Side-chain swaps in a nanobody against a putative quinol monooxygenase

The target is a putative quinol monooxygenase from Alphaproteobacteria.

Target sequence: MTQRDQLTAAEIRLIAIVQAKPGHEEAVADILKGAVELSRNEEGCLEYSLHRDREAAGRFVFIECWANADALAAHEQTAHFLHLGELLPQHIDGAVDILKLQSLY

Starting nanobody, numbered sequentially along the chain: QVQLVESGGGLVQVGGSLRLSCVVSGSFDSIAKMGWYRQAPGKRREMVADIVSSIFTSYAGSVKGRFTISRDNAKKTSYLQMNNVKPEDTGVYYCRLTDDDDYWGQGTQVTVSS

All structures and binding effects here are computed, not measured.

The predicted outcome of the first round, Asp29Ile + Ile31Tyr + Ser53Val, is a loss against the starting design. The swaps remove Asp29's salt bridge to target Lys100 and Ser53's hydrogen bond to target Glu76, and put a bulky ring where Ile31 meets target Leu72, Ile98 and Lys100. No reliable pose emerges, so the starting design remains the current lead.

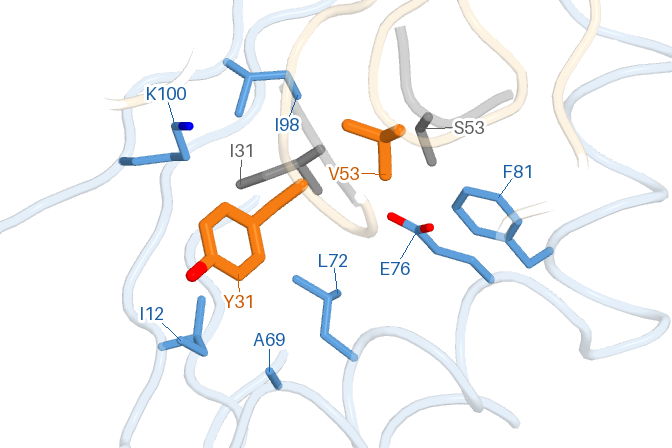
Ile31Tyr + Ser53Val near target Leu72, Glu76 and Ile98, with old side chains gray, new ones orange and target residues blue. Only one of the repeated predictions is pictured each time, with dashes for its possible hydrogen bonds; the text follows the consensus of the predictions, so the two can differ.

Put simply, Phe56Ile + Ser58Phe is predicted to make this binder stick less tightly. In CDR2, Phe56 lies against target Phe81 and Val96, and Ser58 against target Ala95. Moving the ring along the loop may not replace that fit, though the new placement is too uncertain to tell.

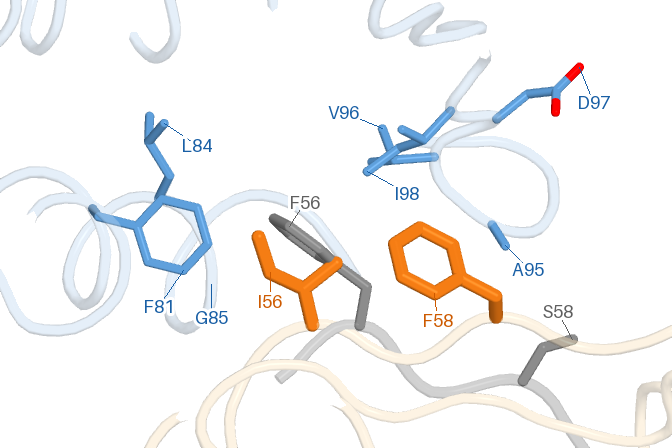
Phe56Ile + Ser58Phe near target Phe81, Ala95 and Val96.

There is reason to expect that Ile31Val + Ile55Leu + Ser58Ile makes binding weaker. Ile55 rests on target Phe81, Leu82 and Gly85, and the variant has no dependable pose. Both isoleucine swaps stay hydrophobic, so shape may matter, or the added bulk at binder position 58 may be responsible.

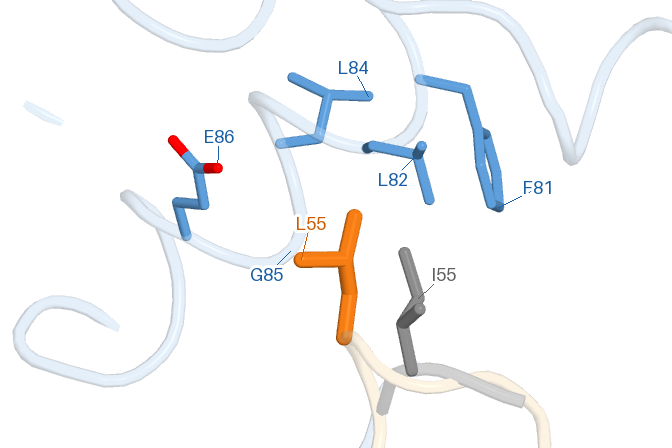
Ile55Leu, laid onto the earlier pose, near target Phe81, Leu82 and Gly85.

For Ser53His + Phe56Leu, the computed outcome is a loss. A ring replaces the hydroxyl bonded to target Glu76, while leucine offers target Phe81 and Val96 less surface than phenylalanine. The model cannot settle on a complex.

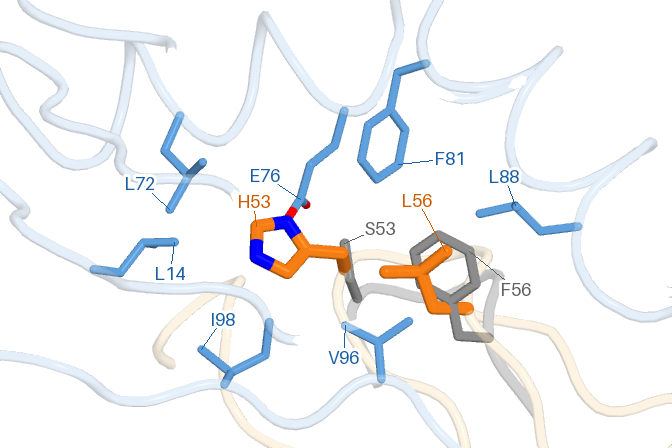
Ser53His + Phe56Leu near target Glu76, Phe81 and Val96.

Ile55Arg + Phe56Met + Ser58Gly is predicted to loosen the binder's hold. It brings a charge to the nonpolar patch around target Phe81 and Leu82, removes the neighboring binder ring and makes the loop more flexible. Any of these could explain the uncertain docking.

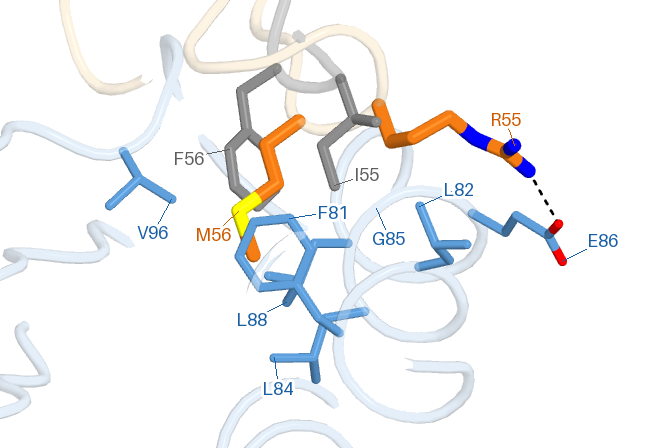
Ile55Arg + Phe56Met near target Phe81, Leu82 and Val96.

Weaker binding is expected from Ile31Leu + Ile55Phe + Asp100Met. Both packing isoleucines change shape, and binder Asp100 in CDR3 gives up its salt bridge to target Lys100. With no trustworthy pose, these effects cannot be separated.

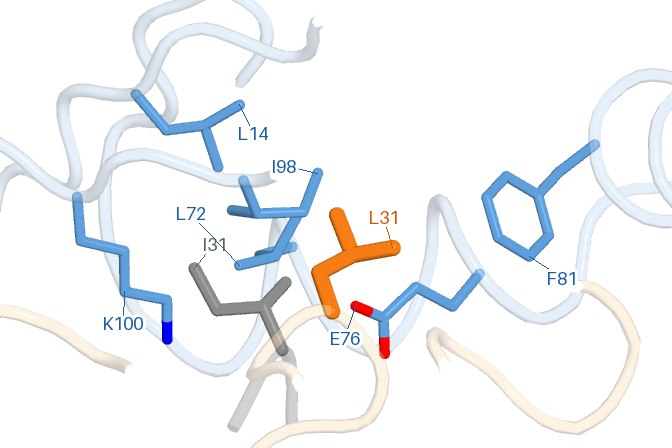
Ile31Leu near target Leu72, Ile98 and Lys100.

The modelled outcome of Asp29Ser + Ser58Lys + Asp99Thr is a loss. Binder Asp29 and Asp99 both pair with target Lys100, and removing them while adding a lysine near target Ala95 plausibly weakens the charge match. No clear binding arrangement is found.

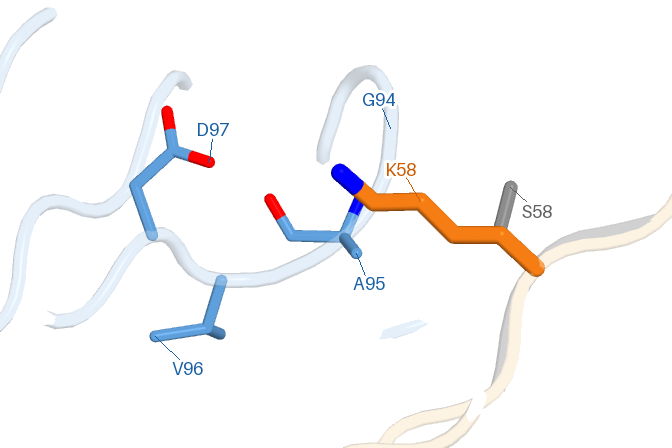
Ser58Lys, laid onto the earlier pose, near target Ala95 and Val96.

In the prediction, Phe56Val + Ser58Ile makes the binder stick less tightly. Valine may be too short to cover target Phe81 and Val96, and isoleucine may crowd target Ala95, but the variant's position is unresolved.

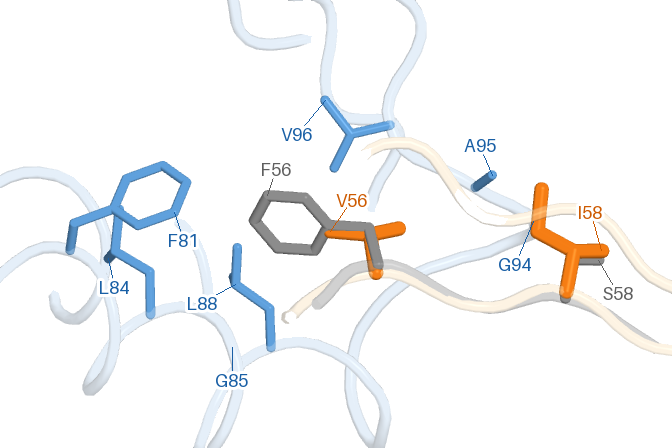
Phe56Val + Ser58Ile, laid onto the earlier pose, near target Phe81, Ala95 and Val96.

There is reason to expect weaker binding from Ser53Met + Phe56Ser + Ser58Pro. The swaps remove the hydroxyl facing target Glu76 and the ring on target Phe81, and proline constrains the backbone. No convincing complex results, and the starting design is still the current lead.

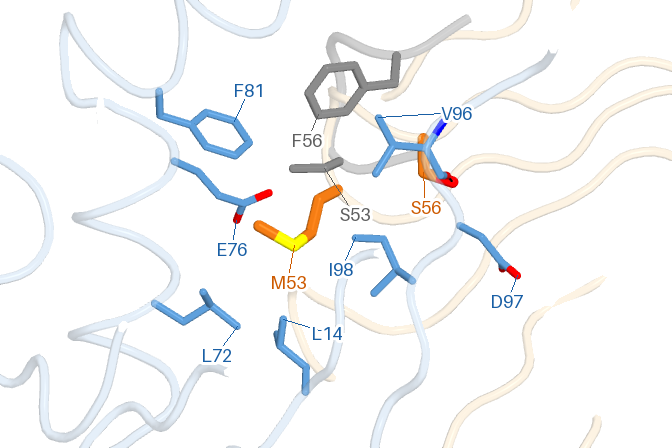
Ser53Met + Phe56Ser near target Glu76, Phe81 and Val96.

The predicted outcome of Asp29Leu + Ser54Thr is an improvement. In CDR1, Leu29 loses the salt bridge but still lies against target Lys100, whose long carbon chain can suit a hydrophobic neighbor. Thr54 grazes target Leu82, where serine made no lasting contact, and binder Ser53 now meets target Phe81. The bridge from position 29 thus appears dispensable, though neither swap can be credited alone. Both carry forward as the current lead.

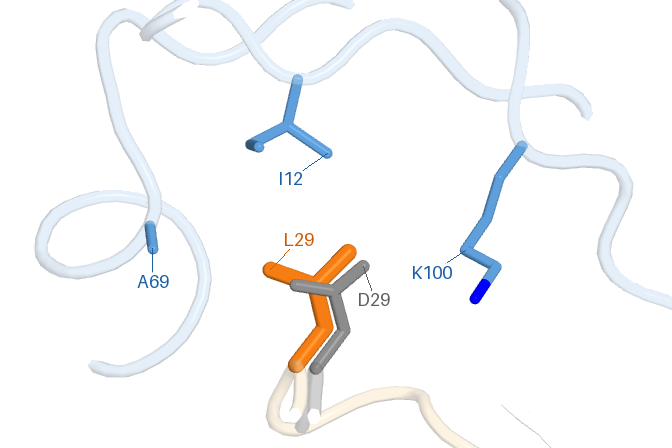
Asp29Leu near target Ile12 and Lys100.

Put simply, Asp99Tyr + Asp100Ser should make the binder stick far less tightly, according to the model. Both CDR3 aspartates form salt bridges with target Lys100, and Asp99 adds a backbone hydrogen bond. With Asp29 already gone, the swaps strip that lysine of its remaining acidic partners, a likely reason no reliable pose survives.

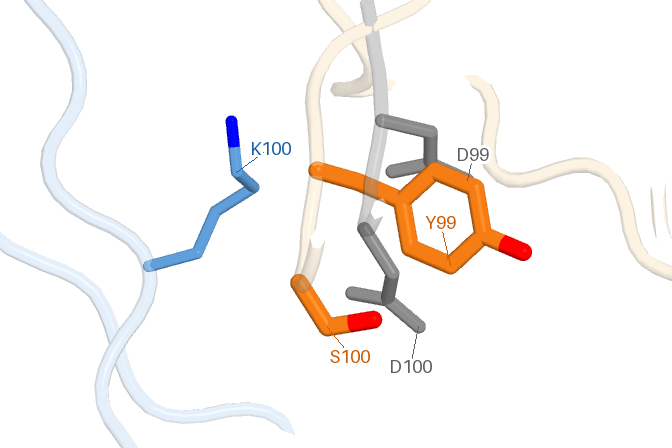
Asp99Tyr + Asp100Ser near target Lys100.

There is reason to expect that Ser53Arg + Phe56Trp makes binding stronger. Where Ser53 only leans on target Phe81, arginine keeps that contact and reaches target Glu64 and Glu76, forming salt bridges with both. Its length and positive charge seem well suited to this acidic pair. The pose shifts, and the ring at binder position 56 leaves target Phe81, keeps Leu88 and Val96, and adds Ile92. Binder Ile31 also gains target Leu14, while Thr54 settles against target Glu76 and hydrogen-bonds to its backbone. This becomes the current lead.

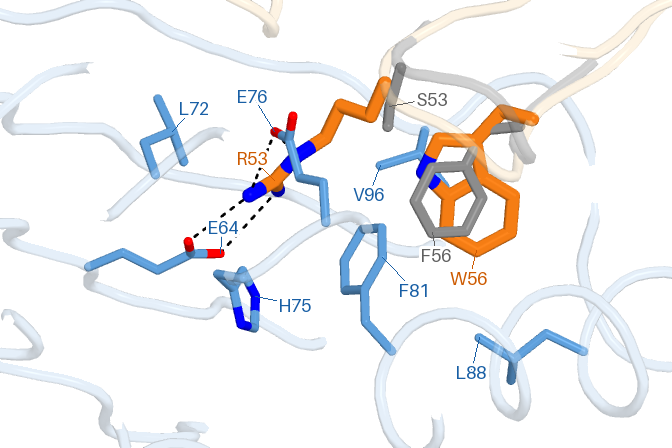
Ser53Arg + Phe56Trp near target Glu64, Glu76, Phe81, Leu88 and Val96.

For Ser30Leu + Val52Gly + Thr54Pro, the computed outcome is a large loss. Ser30 sits against target Ala73 and hydrogen-bonds to target Glu76, which Thr54 also holds, and neither replacement side chain can donate such a bond. Val52 only brushes target Ile98, but glycine and proline may reshape CDR2. The docking becomes too uncertain to check.

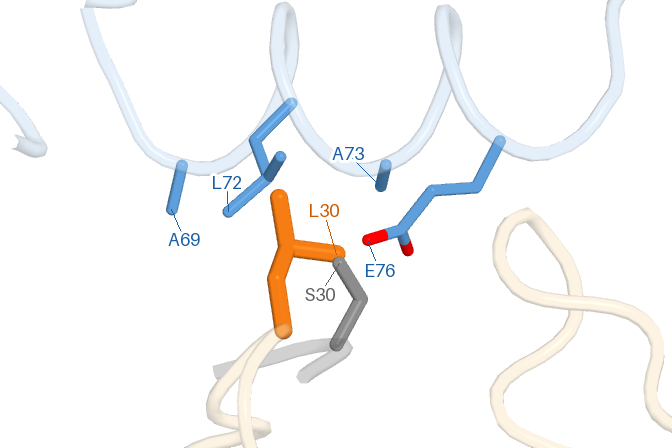
Ser30Leu, laid onto the earlier pose, near target Ala73 and Glu76.

Arg53Leu + Trp56Phe is predicted to make the binder stick far less tightly. Leu53 still touches target Glu76 and Phe81 but cannot form salt bridges. The pose shifts, and Phe56 lies on target Phe81 and Val96, away from Leu88 and Ile92. Binder Leu29 loses target Ile12, and Ser30 loses target Ala73 and Glu76. New contacts, from binder Val52 to target Ile98 and a backbone hydrogen bond from binder Thr98 to target Lys100, apparently do not compensate.

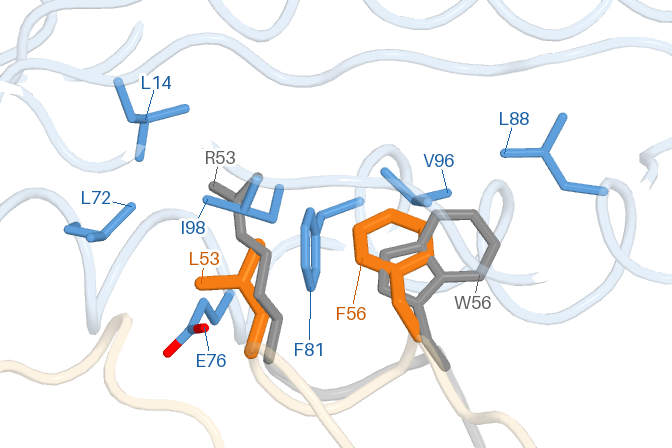
Arg53Leu + Trp56Phe near target Glu76, Phe81 and Val96.

Stronger binding is expected from Ser27Asn + Phe28Tyr + Trp56Phe. Binder positions 27 and 28 make no lasting target contact before or after, and Phe56 meets target Leu88, Ile92 and Val96 just as tryptophan does, so the contacts do not explain the gain. Since phenylalanine works here alongside Arg53, the previous round's loss probably stems from removing the arginine. All three swaps enter the current lead.

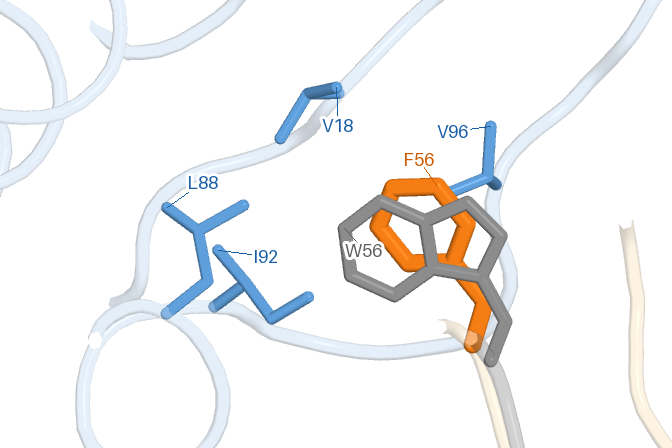
Trp56Phe near target Leu88, Ile92 and Val96.

The predicted outcome of Phe56Ile + Asp99Met is a large loss. It removes both the ring against target Leu88, Ile92 and Val96 and a salt bridge to target Lys100. The model finds no credible placement, and either swap could be responsible.

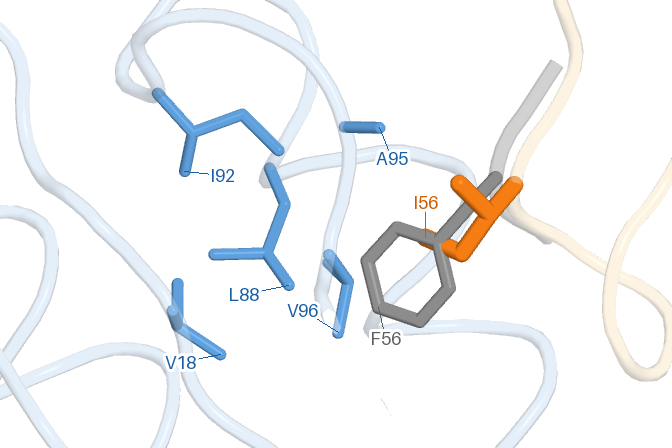
Phe56Ile near target Leu88, Ile92 and Val96.

The best design overall carries Ser27Asn + Phe28Tyr + Asp29Leu + Ser53Arg + Ser54Thr, with phenylalanine restored at position 56. It is predicted to bind far better than the start, although its modelled interface is only moderately confident.

Final sequence: QVQLVESGGGLVQVGGSLRLSCVVSGNYLSIAKMGWYRQAPGKRREMVADIVRTIFTSYAGSVKGRFTISRDNAKKTSYLQMNNVKPEDTGVYYCRLTDDDDYWGQGTQVTVSS

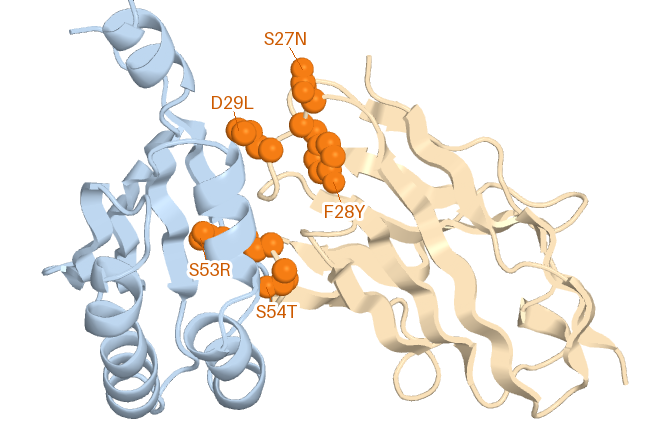
The whole final complex, with the target pale blue, the binder pale orange and side chains that differ from the start as orange spheres.

Against this target, the predictions favor a long, positive side chain at binder position 53, where arginine bridges target Glu64 and Glu76. Small hydroxyl residues, Ser30 and Thr54, add hydrogen bonds to target Glu76, as does the binder's framework Asn73. Acidic residues at binder positions 99 and 100 are favored opposite target Lys100, while position 29 can be a leucine resting on target Ile12.

For the nonpolar surface, the predictions favor Ile31 against target Leu14, Leu72 and Ile98, Ile55 against target Phe81, Leu82, Leu84 and Gly85, and an aromatic ring at position 56 against target Leu88, Ile92 and Val96. They argue against neutralizing Arg53 or the CDR3 aspartates, making position 56 nonaromatic, replacing Ile31, Ile55 or Ser58, and adding glycine or proline to CDR2. Every one of those swaps comes in combination with others, so each caution is an inference.